# Designing a minibinder for a TonB C-terminal domain

The target is a TonB C-terminal domain-containing protein from Hymenobacter.

Target sequence: MPRTRTLLALTILSVQRLLAQSLSAPLDAPAGEHVTALPSTQPATGDPLVYYTAEEMPTFPGGDQAFLQFIKAKVHYPDEALQRNLSGKVYIGFVVDEEGRILDPKVVRGLGAGLDQEALRLVRIMPWWRPGRVNGRPVRVAYTLPVVFRCQ

Starting binder: QEKSYLVKVTKNGKEYPAVVYRSYIEVGSKNKKVEIIIFRFNDEEIEDLSDEEMDELVEEILEEIQ

Computed backbone of the complex, before any changes:
Amino acid sequence: MPRTRTLLALTILSVQRLLAQSLSAPLDAPAGEHVTALPSTQPATGDPLVYYTAEEMPTFPGGDQAFLQFIKAKVHYPDEALQRNLSGKVYIGFVVDEEGRILDPKVVRGLGAGLDQEALRLVRIMPWWRPGRVNGRPVRVAYTLPVVFRCQ
Amino acid sequence: QEKSYLVKVTKNGKEYPAVVYRSYIEVGSKNKKVEIIIFRFNDEEIEDLSDEEMDELVEEILEEIQ
């Protein structure tokens, strides 16, 4: 079953998957159980399945050109990082739902100096994406987006 | 200067295609130029990589695109 394999293989987003699957959790809710009752023990009836790969992966609306224009228009380098000539990679995990909404964006791996907050902000202000699809139906897809800041 | 392009990188005998989005912005009154690079991976097998393996892959692509 592609859904089952998809769920079992979300190792990179395992922390974010737990948070993404807490759909009723309020913003800023503490991470619930960090390794306990994983949804993989029994997917509850009605719980949405989250894929990490799909026949059609979610894409930024308008395609590559629109994404590039969005990055140019919206991103800024944090002042602290600029003053320190700090470069680094920030990995943002999120779920693109069946309607294309970005759910539960979080820093999977970061660097600090405001870079984590900027990468997270950038993802939070994105328009709704084109959702991923399996067998022609929109599905939830977990996604990891590496964002690299380079100061030269 | 802004561009997107396809890169394929091999790790442990597997290919990982990625679309790289590269944007330059000017910041501050110093006319300082900085670069933002975002990666989009489309391969099913990217899921098998640990965080450290993905980080190594991203670093390899960064060296390639200089």
């Amino acid at each position: 079953m592609p859904r089952t394999r998809t769920l079992l293989a979300l190792t990179i987003l395992s922390v974010q998957r737990l948070l993404a699957q807490s759909l009723s959790a309020p913003l800023d809710a503490p991470a619930g159980e960090h390794v306990t009752a994983l949804p993989s023990t029994q997917p509850a009836t009605g719980d949405p399945l989250v894929y990490y790969t799909a026949e059609e992966m979610p894409t930024f609306p308008g395609g590559d050109q629109a994404f590039l224009q969005f990055i140019k228009a919206k991103v800024h380098y944090p002042d602290e990082a600029l003053q320190r000539n700090l470069s680094g990679k920030v990995y943002i995990g999120f779920v693109v739902d069946e309607e294309g909404r970005i759910l539960d964006p979080k820093v999977v791996r970061g660097l600090g100096a405001g870079l984590d907050q900027e990468a997270l902000r950038l993802v939070r202000i994105m328009p709704w994406w084109r959702p991923g699809r399996v067998n022609g139906r929109p599905v939830r897809v977990a996604y990891t987006l590496p964002v690299v800041f380079r100061c030269q | 200067q802004e561009k997107s392009y396809l890169v394929k990188v091999t790790k442990n005998g597997k290919e990982y295609p990625a679309v790289v989005y590269r944007s330059y912005i000017e910041v501050g009154s110093k006319n300082k130029k900085v670069e933002i690079i975002i990666f989009r991976f489309n391969d099913e097998e990217i899921e098998d990589l640990s965080d450290e393996e993905m980080d190594e892959l991203v670093e390899e692509i960064l060296e390639e695109i200089q």

All structures and mutation effects here come from computer prediction, not measurement.

## The binder's third strand and its neighbors

Step 1. What follows from I to E at position 36, L to I at 49 and D to A at 55? Binder I36 touches target I71, V75, Y77 and F149, L49 has no steady partner, and D55 bonds to target K89 and Y91.

Prediction: A much weaker binder is expected, with no reliable pose. Burying a charge and removing a salt bridge could both contribute.

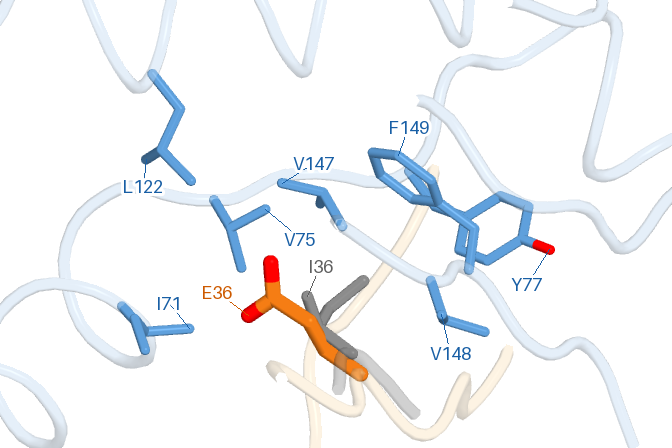
I to E at 36 is overlaid on the earlier pose near target V75 and F149, with the old side chain gray, the new orange and the target blue. In every panel, a dashed line is a polar contact in that particular model; the text counts only contacts that most of the models share.

Step 2. What about I to A at position 38 and V to I at 58? I38 rests on target F67, I71, L145 and V147, and V58 on K89, Y91 and P146.

Prediction: Binding weakens. I58 keeps the same partners, but A38 reaches only F67, probably leaving a hydrophobic gap.

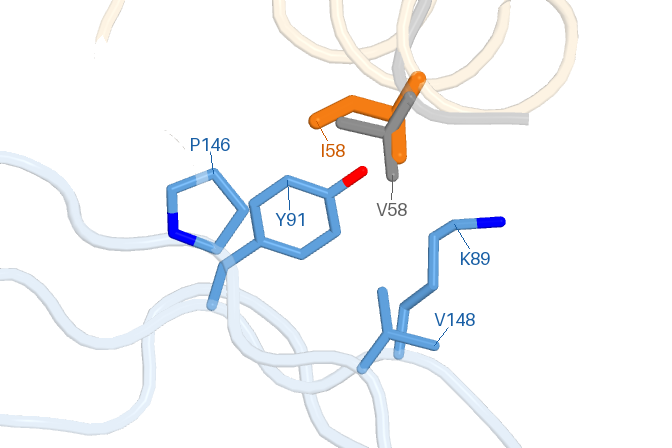
V to I at 58 is shown beside target K89, Y91 and P146.

Step 3. Suppose we try I to V at position 36 and I to D at 37? I36 lies in its hydrophobic patch, while I37 pairs with target V148's backbone and touches R150.

Prediction: The pair stabilizes the complex and is carried forward. V36 retains V75 and F149, and D37 the backbone bond. Aspartate may suit the nearby positive R150, though no salt bridge appears.

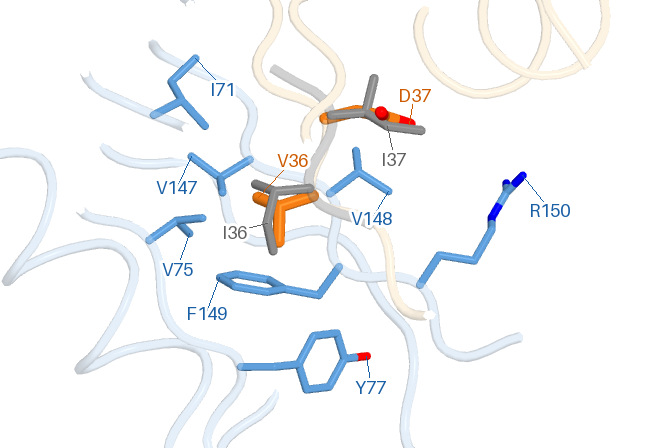
I to V at 36 and I to D at 37 appear near target V75, F149 and R150.

Step 4. How do R to F at position 22, K to T at 32 and D to Y at 48 fare? R22 starts out near the like-charged target R150, K32 touches L82 and hydrogen-bonds to N85, and D48 has no regular contact.

Prediction: The complex is greatly destabilized, and its pose is uncertain. Threonine may be too short to reach N85, but no mutation is isolated.

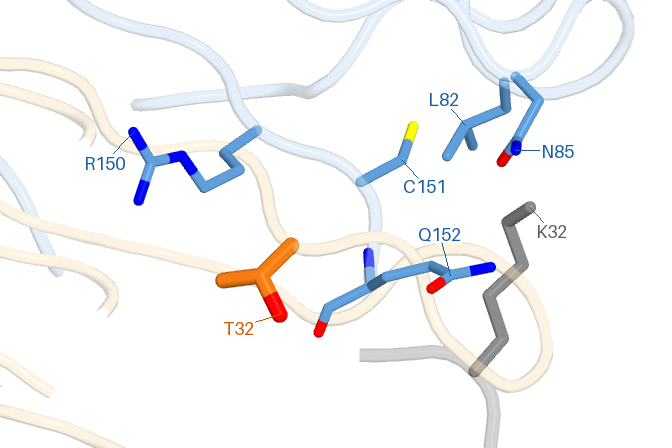
K to T at 32 is laid onto the earlier pose near target L82 and N85.

Step 5. What comes of V to R at position 36, L to N at 49 and E to Q at 52? V36 contacts target V75 and F149, while L49 grazes R5 and E52 grazes R109.

Prediction: The variant binds far more weakly, without a dependable pose. As in step 1, a charge at 36 probably suits the hydrophobic patch poorly.

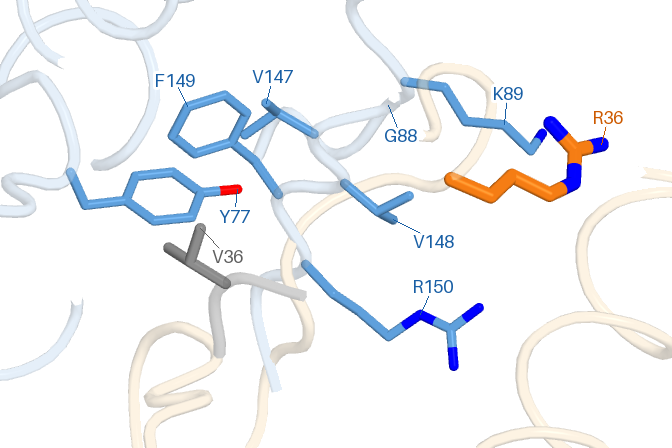
V to R at 36 is overlaid on the earlier pose near target Y77 and F149.

Step 6. And N to M at position 12 with V to T at 36? N12 has no lasting target contact, and V36 sits against target V75 and F149.

Prediction: A weaker binder is expected. M12 stays unengaged and T36 keeps both partners. Threonine resembles valine in shape, so its polar hydroxyl may be the cost.

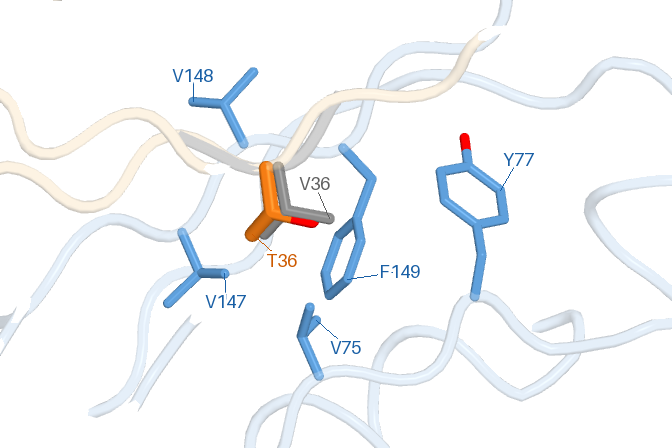
V to T at 36 is shown against target V75 and F149.

Step 7. What happens with D to I at position 37 and E to D at 44? D37 pairs with target V148's backbone, and E44 touches T53.

Prediction: They destabilize the complex. I37 keeps the pairing and D44 adds a hydrogen bond to T53, while binder E2 loses its salt bridge to target K72. The result fits a preference for aspartate at 37 without proving it.

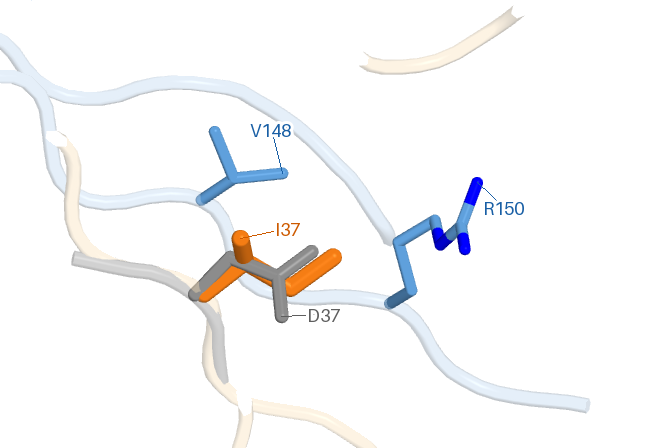
D to I at 37 appears beside target V148 and R150.

Step 8. What do K to R at position 3, Y to K at 21 and I to M at 38 do? K3 brushes target L68, Y21 hydrogen-bonds to D64 and covers F67, L68 and I71, and I38 adjoins F67 and V147.

Prediction: Binding weakens sharply, and no convincing pose emerges. Swapping an aromatic ring for a charge on this hydrophobic surface is a plausible cause.

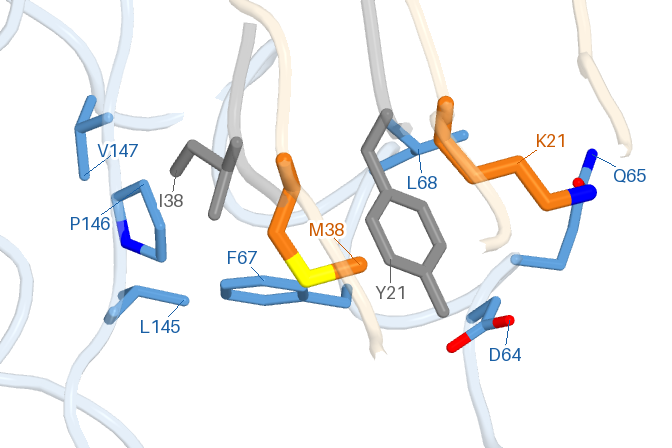
I to M at 38 and Y to K at 21 are shown near target D64, F67 and L68.

## The binder's helices

Step 9. What is the effect of D to Q at position 43, E to A at 44 and M to L at 54? D43 has no steady partner, E44 touches target T53, and M54 touches Y91.

Prediction: The variant binds more tightly and becomes the best design so far. In a shifted pose, Q43 meets target Y143 and hydrogen-bonds to T144's backbone, A44 forms a backbone bond with Y52, and L54 stays on Y91. The added bonds may explain the gain.

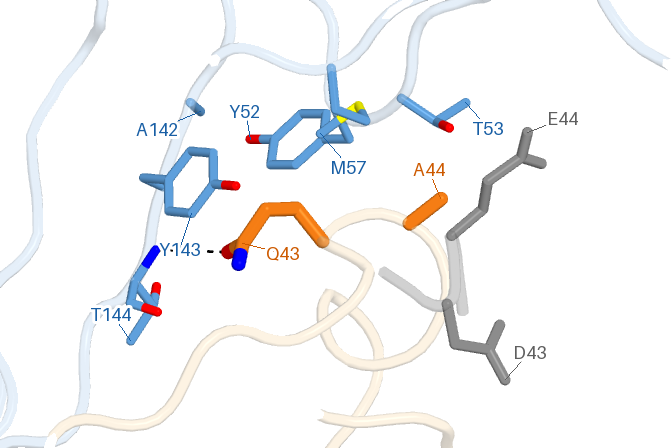
D to Q at 43 and E to A at 44 appear near target Y52, Y143 and T144, with the old binder laid onto the new pose.

## Along the paired strands

Step 10. How about E to N at position 2, K to V at 3 and F to V at 39? E2 touches target L68 and forms a salt bridge with K72, K3 skims L68, and F39 lies on P146 and V148.

Prediction: Binding is essentially unchanged, so the mutations are left behind. The pose shifts, N2 merely touches K72, and V39 loses V148 but keeps a backbone bond to P146. A new backbone bond from binder K33 to target Q152 may compensate.

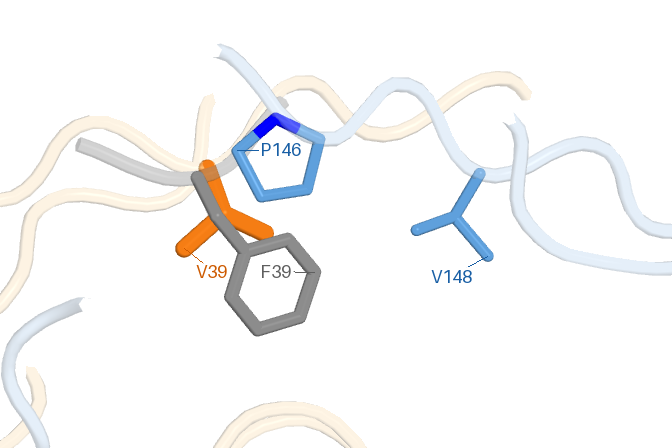
F to V at 39 is shown with target P146 and V148.

Step 11. What results from V to N at position 34 and F to I at 39? V34 nestles against target Y77 and C151, and F39 against P146 and V148.

Prediction: The complex is strongly destabilized and has no trustworthy pose. Since valine at 39 is tolerated in step 10, polar N34 is the likelier cause.

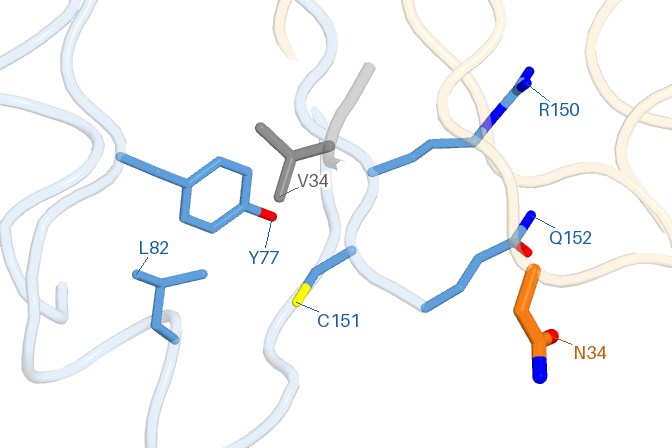
V to N at 34 is overlaid on the earlier pose near target Y77 and C151.

Step 12. What of S to D at position 4, L to Q at 6 and V to D at 34? S4 lightly touches target D64 and L68, L6 has no stable contact, and V34 meets Y77 and C151.

Prediction: A far weaker binder is expected, with an unresolved pose. Position 34 again seems to need a nonpolar side chain, though D4 might also repel target D64.

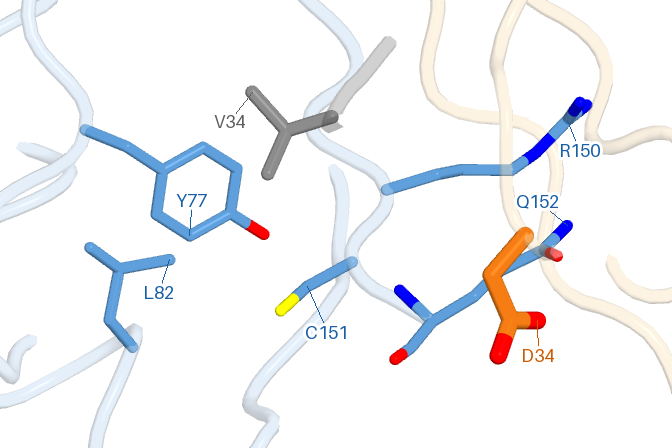
V to D at 34 is laid onto the earlier pose beside target Y77 and C151.

Step 13. How do K to L at position 32, I to F at 38 and L to M at 62 perform? K32 hydrogen-bonds to target N85, I38 sits among F67, I71, L145 and V147, and L62 touches V148 and R150.

Prediction: The variant binds more weakly. F38 and M62 keep those partners, while L32 loses the hydrogen bond. That loss, or crowding by F38, could be responsible.

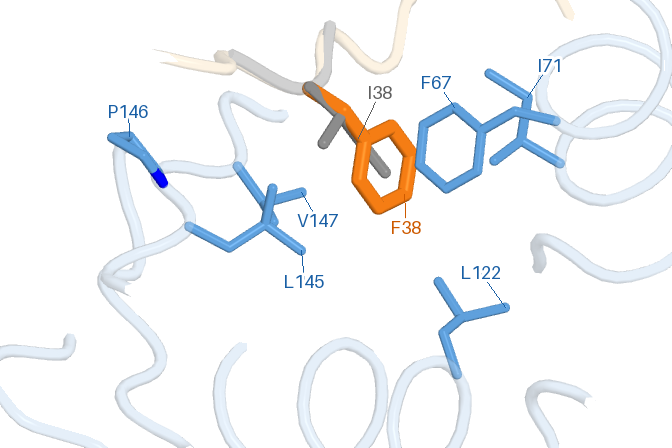
I to F at 38 appears among target F67, I71, L145 and V147.

Step 14. What follows L to R at position 6 and F to W at 39? L6 makes no regular target contact, and F39 covers target P146 and V148.

Prediction: Binding weakens greatly. R6 gains a salt bridge to target D64 and W39 keeps its partners, while binder L62 loses target V148. Tryptophan may displace L62, but the contacts hardly explain so large a drop.

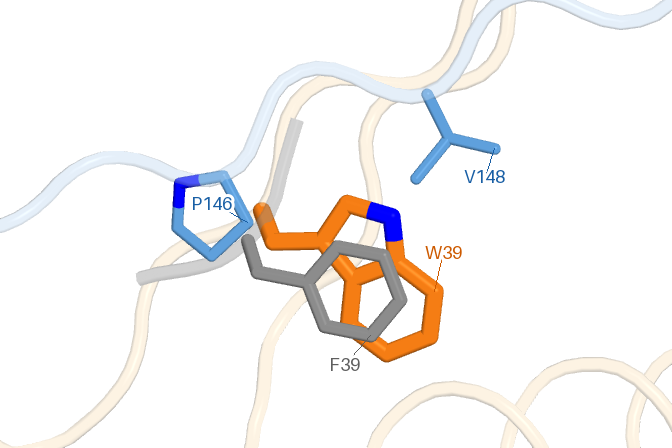
F to W at 39 is shown over target P146 and V148.

## The target helix from D64 to K72

Step 15. What happens with E to S at position 2 and Y to F at 21? E2 forms a salt bridge with target K72, and Y21 hydrogen-bonds to D64 while touching F67 and L68.

Prediction: The pair strengthens binding and is kept. Both polar bonds disappear, but in a shifted pose F21 reaches target I71 and binder K33 pairs with target Q152's backbone. Closer hydrophobic packing may outweigh the losses.

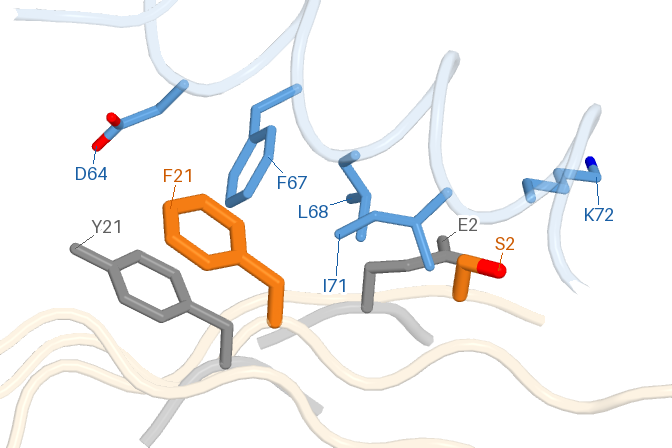
Y to F at 21 and E to S at 2 appear along target D64, F67, L68, I71 and K72.

Step 16. What about S to I at position 4, R to M at 40 and E to D at 59? S4 grazes target L68, while R40 and E59 form salt bridges with D64 and K89, respectively.

Prediction: A stronger binder is expected, and the mutations are kept. I4 rests on target D64, Q65 and L68, M40 trades its salt bridge for F67 and W129, and D59 still pairs with K89. Broader hydrophobic coverage probably helps.

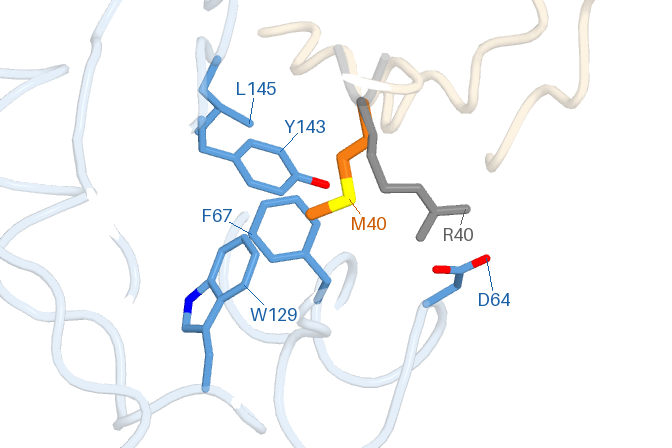
R to M at 40 is shown near target D64, F67 and W129.

## What this target wants

The best design combines steps 3, 9, 15 and 16 and is predicted to bind far more tightly than the start.

Final binder: QSKIYLVKVTKNGKEYPAVVFRSYIEVGSKNKKVEVDIFMFNQAEIEDLSDEELDELVDEILEEIQ

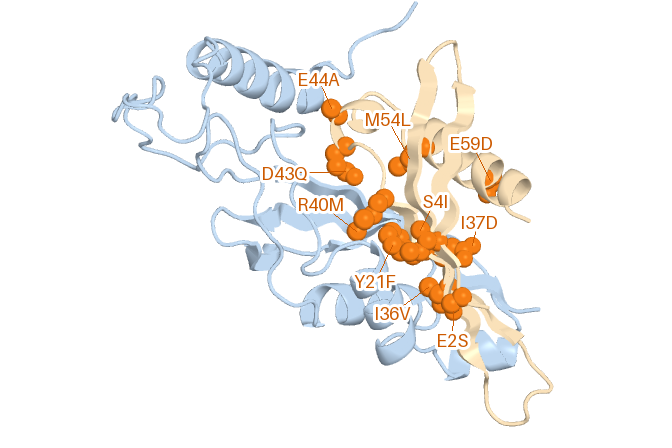
The final complex shows the target in pale blue, the binder in pale orange and mutated side chains as orange spheres.

The predictions favor a binder strand that pairs through backbone bonds at 33, 35, 37 and 39 with the target's P146 to Q152. Its side chains at 34, 36 and 38 are best kept hydrophobic and moderately sized, as valine, valine and isoleucine, with aspartate at 37.

Nonpolar I4, F21 and M40 suit the target surface around F67 and L68. At the edges, the favored binder has K32 bonding to target N85, Q43 to T144, and acidic residues at 55 and 59 facing K89.

Because mutations come in groups, individual credit is uncertain. Still, the predictions argue against polar or charged residues at 34 and 36, lysine at 21, replacing I38, and tryptophan at 39.